Picture one arginine, the only positively charged side chain in a patch that also holds four acidic ones and several cysteines. It sits on a strand, while the rest of the patch is loops. The patch belongs to a protein from Flavobacteriaceae, annotated as the ferredoxin subunit of a nitrite reductase or a ring-hydroxylating dioxygenase, and it is where our binder, a nanobody, is asked to sit. Every structure and every verdict you hear today is a model's computed opinion of the interface; none comes from the bench.

The target: MKKLIIPFCFLLLSGCVDNTTIINNCFLNVYISGTINLNNPQFLNLQVPLGYASATIDGRDLLIIKSTSSYKAYDLECPEADCSDKMTFDGLKLICPCSKKEYNSLNGSPIDGEGCFALEYNVMQTNNSTLQITR

The nanobody we start from: QVQLVESGGALVQPGGSLRLSCAASGFTVRLSRMRWYRQAPGKEREWVAGMVPPPGYTSYEDSVKGRFTISRDDARNTVYLQMNSLKPEDTAVYYCNVRLSRDYWGQGTQVTVSS

Predicted structure:
Amino acid sequence: MKKLIIPFCFLLLSGCVDNTTIINNCFLNVYISGTINLNNPQFLNLQVPLGYASATIDGRDLLIIKSTSSYKAYDLECPEADCSDKMTFDGLKLICPCSKKEYNSLNGSPIDGEGCFALEYNVMQTNNSTLQITR
Amino acid sequence: QVQLVESGGALVQPGGSLRLSCAASGFTVRLSRMRWYRQAPGKEREWVAGMVPPPGYTSYEDSVKGRFTISRDDARNTVYLQMNSLKPEDTAVYYCNVRLSRDYWGQGTQVTVSS
């Protein structure tokens, strides 16, 4: 997938936009900024490989997944606006309960068709116990 | 702030057509994930149709596929639901929805399909 972000270095106050953010045109007006504490008991599963947990940040419900060396976070809203209920996760796939559409938890791609990707958030571990999740 | 106002609900005969409108303010329809729901008396609110920002993929609940069409008019900041070949089971209050940081709903518009 090609992502075309103009990599201009503006004044620092206006920011330099880097091409590290995954563009998802199906979720153009969704923004969050928050942190989670991995020592919180609800997040203990994130300390083991392939563990996962859910969280709510800025009113959005997220699935957080521990991969081999990092974390991934996906919005639980069905990508094609085809359900108000949250997607479920079976350990491998995100599943929209209304349409039964399935999405790859590695990159958010729709498994059996064209269409929207699941919305992935940027996750940065800022220290041993803190994940910063942003978009 | 965010406001959704549905209109166009009416009494129609089976087989008839109707177009619902959802006038939006406080956000830009073109950039938003827009949905239609309906609720029949004594039943839970159910999803009917959805539309995402451009390229504008649309999706429909199985019972309305081929009969209903969601669309938008970006200049008027308005979403539509064109309903054709209406059946008595389409009788419900129809709601427009947008999910931003949370769900926002309109007041609803009543559609009644009856002879």

Numbering simply counts along each chain as shown, so it won't match the usual antibody schemes. The target's arginine is R60, and its acidic neighbours are D58, E77, E80 and D82. For the starting nanobody, the model finds no placement it trusts. That is our first reference, and each round changes one binder residue in whatever the reference is by then.

We begin in the binder's CDR2, with P54L. This substitution is predicted to strengthen binding by a wide margin, and it becomes the reference. There is no trusted old pose to compare with, but in the new one L54 pairs backbone to backbone with the target's N25 and lies against N25 and C26. A likely reason is that leucine frees the loop from proline's rigid ring.

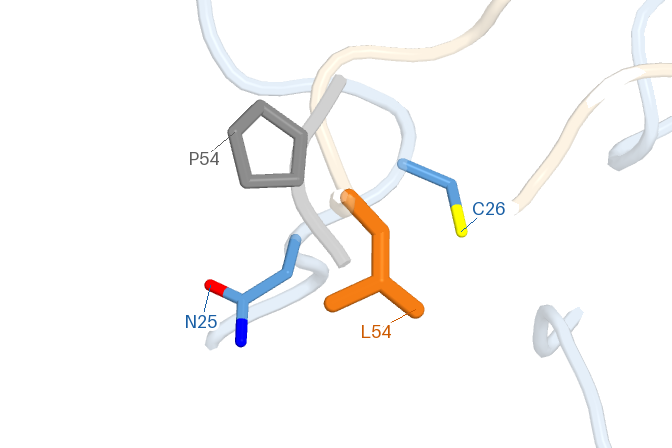
P54L, with the old side chain in gray, the new one in orange, and the target's N25 and C26 in blue. The close-ups each come from a single predicted structure, whose polar contacts are dashed; some don't hold up in repeat predictions, and the text doesn't count them.

Next, the binder's CDR3, and R99M. It scores below the reference, which stays put. In the reference, R99 lies against two target residues, R60 and E77. M99 keeps the E77 contact and loses the one to R60. My inference is about charge: methionine is neutral, so it has nothing to offer an acidic neighbour like E77.

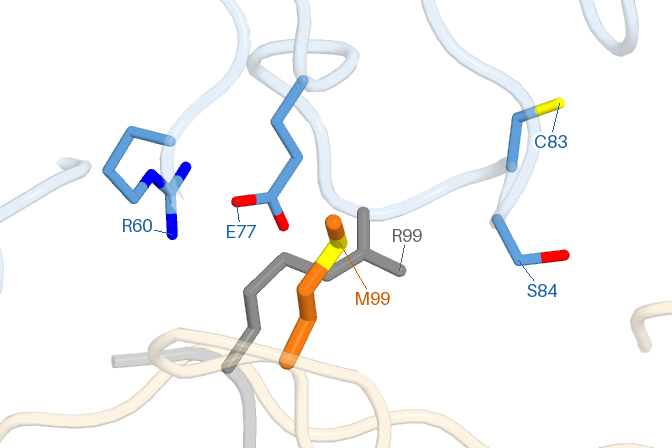
R99M beside the target's R60, E77, C83 and S84.

Two positions along in CDR3 comes S101D. This one is predicted to be neutral, so it isn't carried forward. S101 makes only glancing contact with the target's Y31, D58, G59 and R60, and D101 grazes just D58 and G59. The new negative charge sits near D58, also negative, which may cancel whatever the longer side chain could add.

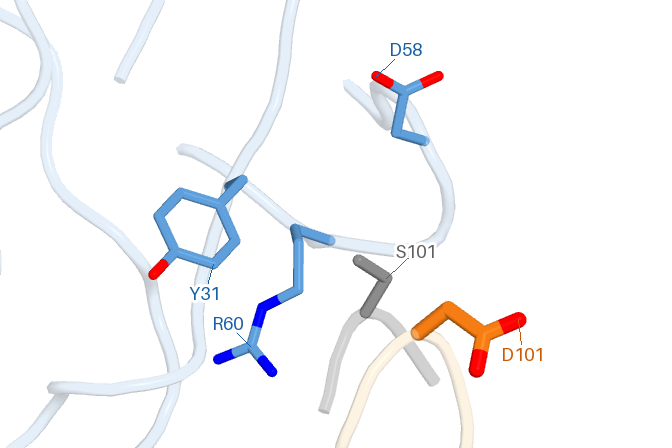
S101D, with the target's Y31, D58 and R60.

Back to binder position 99, now with R99W. The substitution is predicted to be deleterious, and the reference holds. W99 rests on the target's G59 and R60 but gives up E77, and the neighbouring L100 loses its backbone hydrogen bond to R60. Tryptophan is large and aromatic, but like methionine it brings no positive charge to the acidic side of the site, which probably counts against it.

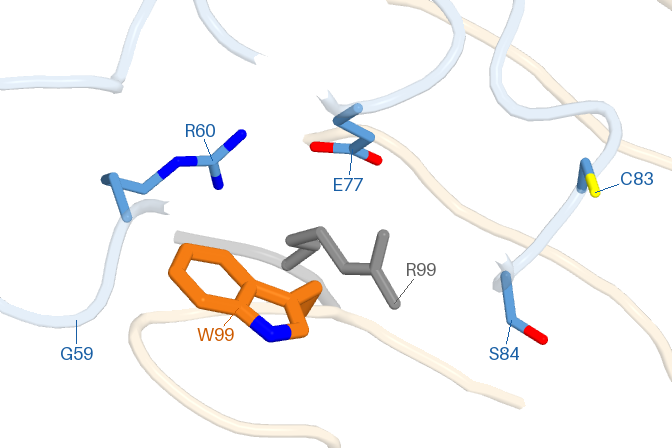
R99W, with the target's G59, R60, E77, C83 and S84.

Binder position 101 returns as S101N. By the score it is superior to the reference, and we carry it forward alongside L54. Where serine only grazed the target, the N101 side chain hydrogen-bonds to the backbone of Y31 and D58 and also rests against D58. Asparagine is about the size of aspartate, but it is neutral as well as polar, and that plausibly suits a spot beside an acidic residue.

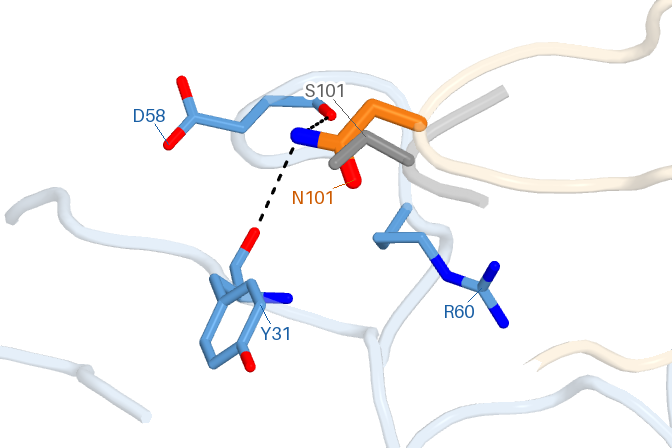
S101N, with the target's Y31, D58 and R60.

Now the far end of CDR2, with S59G. The prediction is advantageous, and glycine joins the reference. On its own contacts that is a surprise. S59 hydrogen-bonds to the backbone of the target's E80 and lies against D82, while G59 only brushes A81 and D82. Elsewhere the binder trades contacts: W47 now rests on the target's S84 and V52 on A81, while R35, Y37 and W47 each give one up. Perhaps the smaller residue lets the binder settle differently, but the contacts alone don't settle the matter.

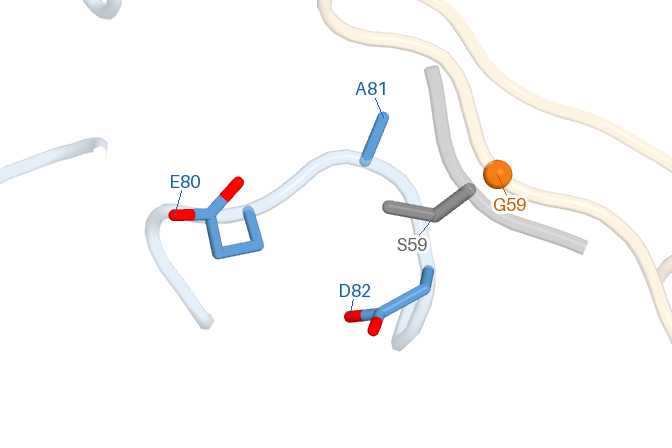
S59G, with the target's E80, A81 and D82.

Beside L54 in the binder sits a proline, and the round is P53R. It is predicted to weaken binding severely, so P53 stays. That proline nestles against the target's C26 and L28. R53 keeps L28 but loses C26, and next door L54 loses its backbone pairing with N25. W47 and V52 pick up contacts with C83 and E80, without rescuing the score. A long, charged side chain is probably a poor swap for a compact, nonpolar one here.

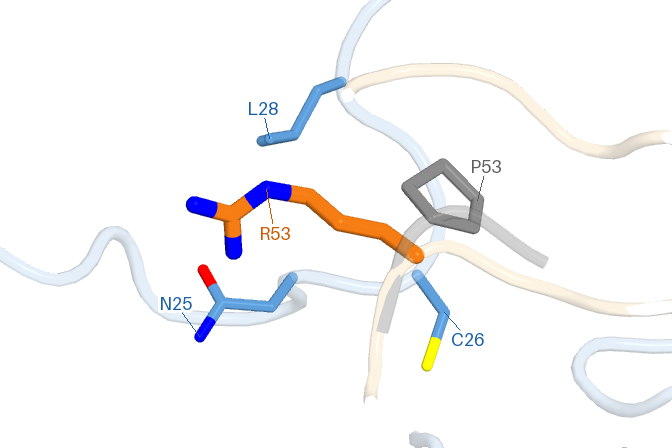
P53R, with the target's N25, C26 and L28.

Then the binder's leucine itself, with L54T. The score barely moves, so the reference keeps its leucine. Threonine gives up the backbone pairing and the packing on N25 and C26, but its side chain hydrogen-bonds to N25's backbone. The binder's Y57 also gains contact with C26 and C116, and R99 no longer crowds the like-charged R60. A polar contact seems able to stand in for a greasy one.

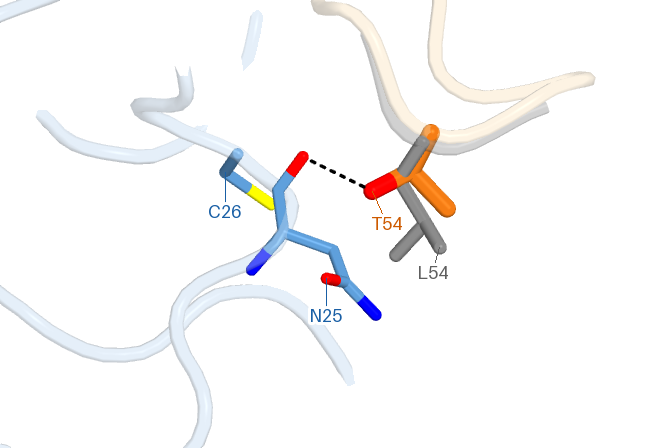
L54T, with the target's N25 and C26.

Over to the binder's CDR1, and S32N. This substitution scores below the reference and is dropped. Yet the hydrogen bond from S32 to the target's N29 survives in N32, which also lies against N29, and W47 gains contacts with A81 and C83. Nothing in that list accounts for the drop. The extra bulk may cost something the contacts don't show.

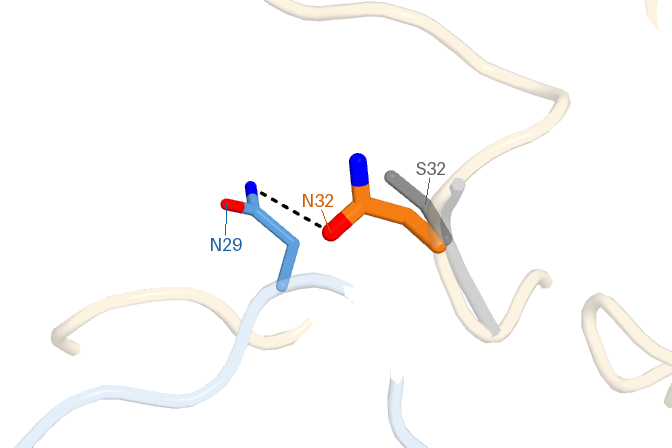
S32N, with the target's N29.

In CDR3, the round is L100F. It is predicted to be tolerated, with no real gain, so leucine remains. The binder's backbone at this position hydrogen-bonds to R60 with either residue, and F100 adds contact with N29. Since the shared bond comes from the backbone, it makes sense that the side chain matters less.

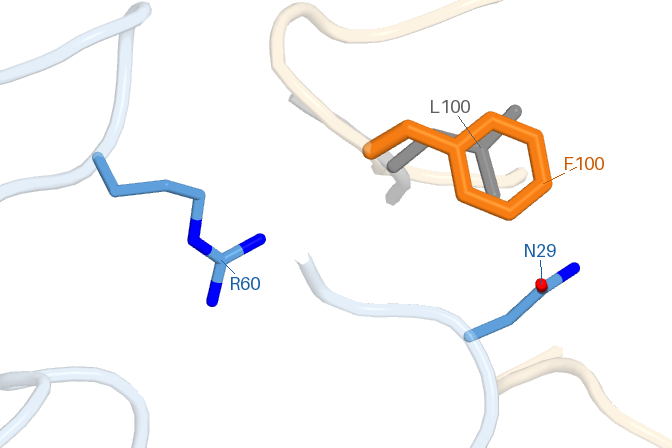
L100F, with the target's N29 and R60.

Once more to binder position 99, for R99K. The prediction is neutral, and arginine stays. In the current reference R99 lies on R60, like charge near like charge, whereas K99 only skims R60 and E77. Around it, the binder's L31 gains N29, and W47 swaps S84 for A81 and C83. Lysine keeps the positive charge that methionine and tryptophan lack, which may be why it holds level.

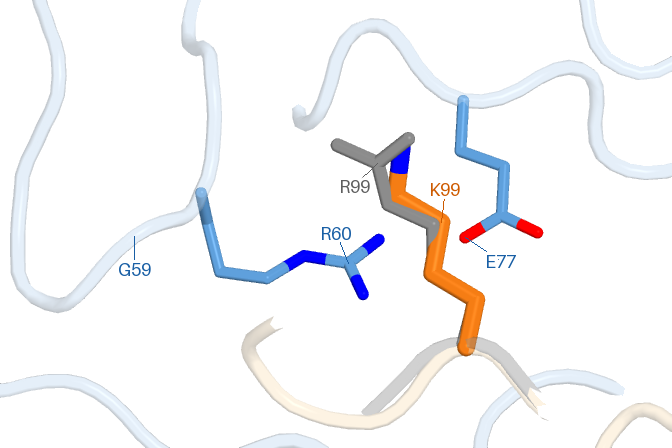
R99K, with the target's G59, R60 and E77.

Another variant at binder position 54 is L54N. It comes out level with the reference and isn't adopted. N54 merely skims N25 and C26, with neither leucine's backbone pairing nor its packing. The lost contacts would suggest a penalty, and the model doesn't see one. They don't tell us why.

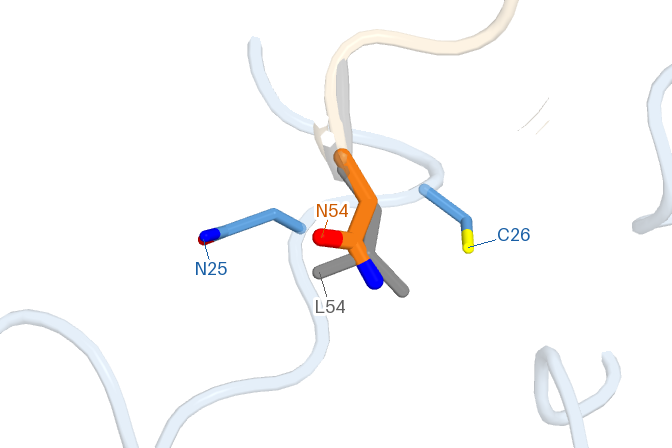
L54N, with the target's N25 and C26.

In CDR1, we strip a side chain away with R33G. This is predicted to be severely damaging, and the reference stands. R33 forms a salt bridge with the target's E77, hydrogen-bonds to the backbone of C26, C78 and P79, and lies against F27, E77 and P79. With G33, the model no longer offers a placement it trusts. Glycine has neither the charge nor the reach to replace any of that.

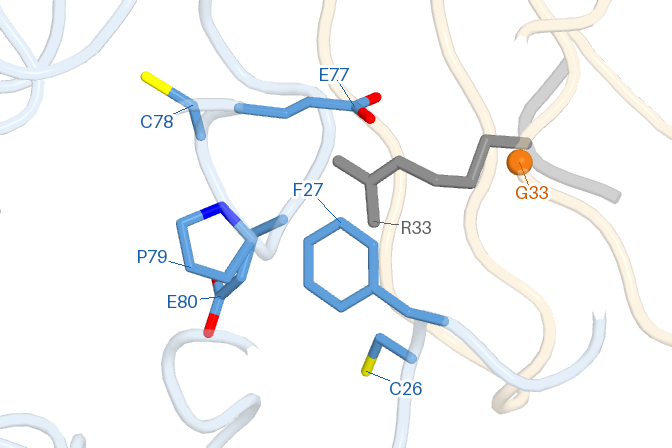
R33G, with the target's C26, F27, E77, C78, P79 and E80.

Two residues earlier in the binder comes L31K. The model calls it neutral, and leucine is kept. Both L31 and K31 lie against the target's L28, and K31 adds a backbone-to-backbone hydrogen bond with N29. Lysine's long hydrocarbon stretch can probably cover L28 much as leucine does.

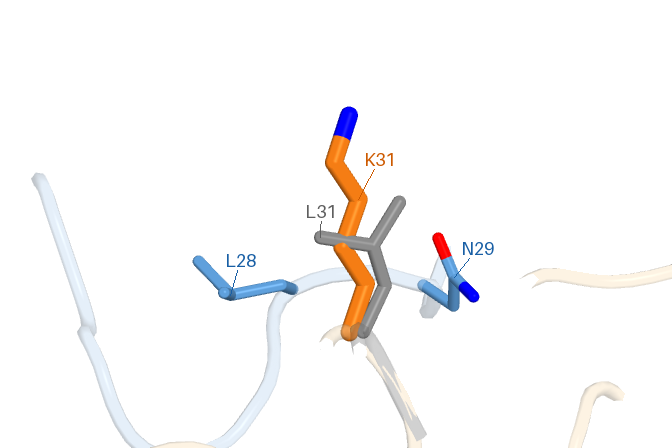
L31K, with the target's L28 and N29.

From nothing to the largest side chain there is, at the start of CDR2: G50W. It is inferior by the score, so glycine remains. G50 barely meets A81, while W50 hydrogen-bonds to E80's backbone and covers E80, A81 and D82. Meanwhile W47 loses S84 and V52 loses A81, though L31, R33 and R35 each gain a contact. The likeliest reading is that the bulk disturbs its surroundings more than its own contacts repay.

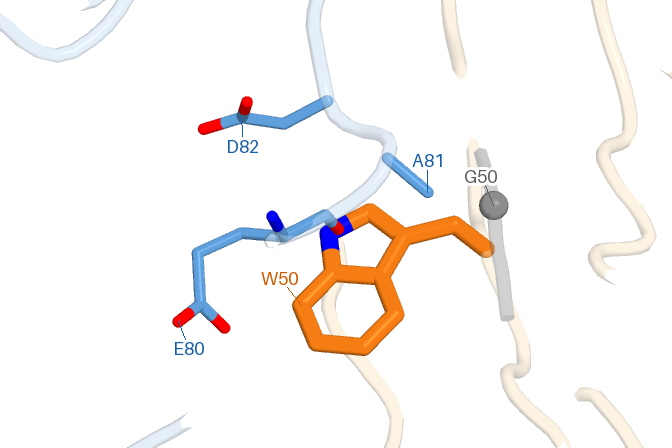
G50W, with the target's E80, A81 and D82.

So the reference we finish with, the best of everything tried, is the starting nanobody with P54L, S101N and S59G. It is predicted to be far superior to the start, with a pose the model trusts.

The finished nanobody: QVQLVESGGALVQPGGSLRLSCAASGFTVRLSRMRWYRQAPGKEREWVAGMVPLPGYTGYEDSVKGRFTISRDDARNTVYLQMNSLKPEDTAVYYCNVRLNRDYWGQGTQVTVSS

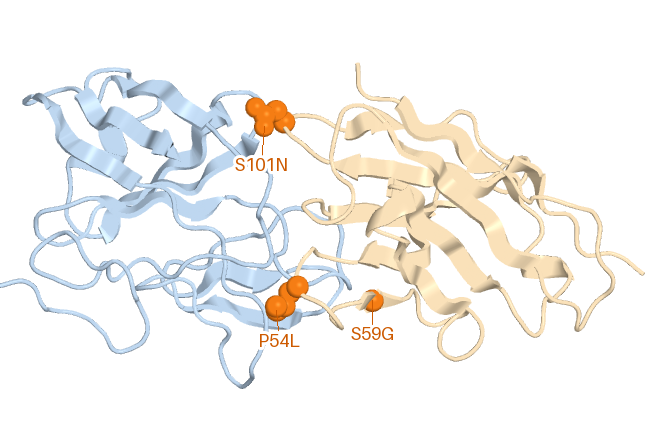
The whole complex, target in pale blue and binder in pale orange, with the side chains that differ from the start as orange spheres.

What does this target want from a binder? The predictions favor a positive charge facing E77 above all. R33 carries that job, and losing its side chain costs the pose; R35 also bridges to E77, though we never test it. Position 99 seems to want a positive charge too: arginine and lysine come out level, while methionine and tryptophan fall behind.

Against N25, C26 and L28, the predictions favor a compact, nonpolar residue at 53, where proline far outscores arginine. At 54, leucine, threonine and asparagine score alike, so the clearest advice is to avoid proline. At 101, beside D58, they favor a neutral, polar side chain that can reach the target's backbone: asparagine beats serine, and aspartate gains nothing.

Small residues do best at 59 and 50, near A81 and D82, and at 32, near N29. Glycine beats serine at 59, glycine beats tryptophan at 50, and serine beats asparagine at 32, though the contacts explain these results only in part. Positions 31 and 100 look forgiving of the one change tried at each.

The broader caution is that more contacts don't guarantee a better score. W50 and N32 both add some and both fall behind, so ask what a new side chain disturbs as well as what it touches.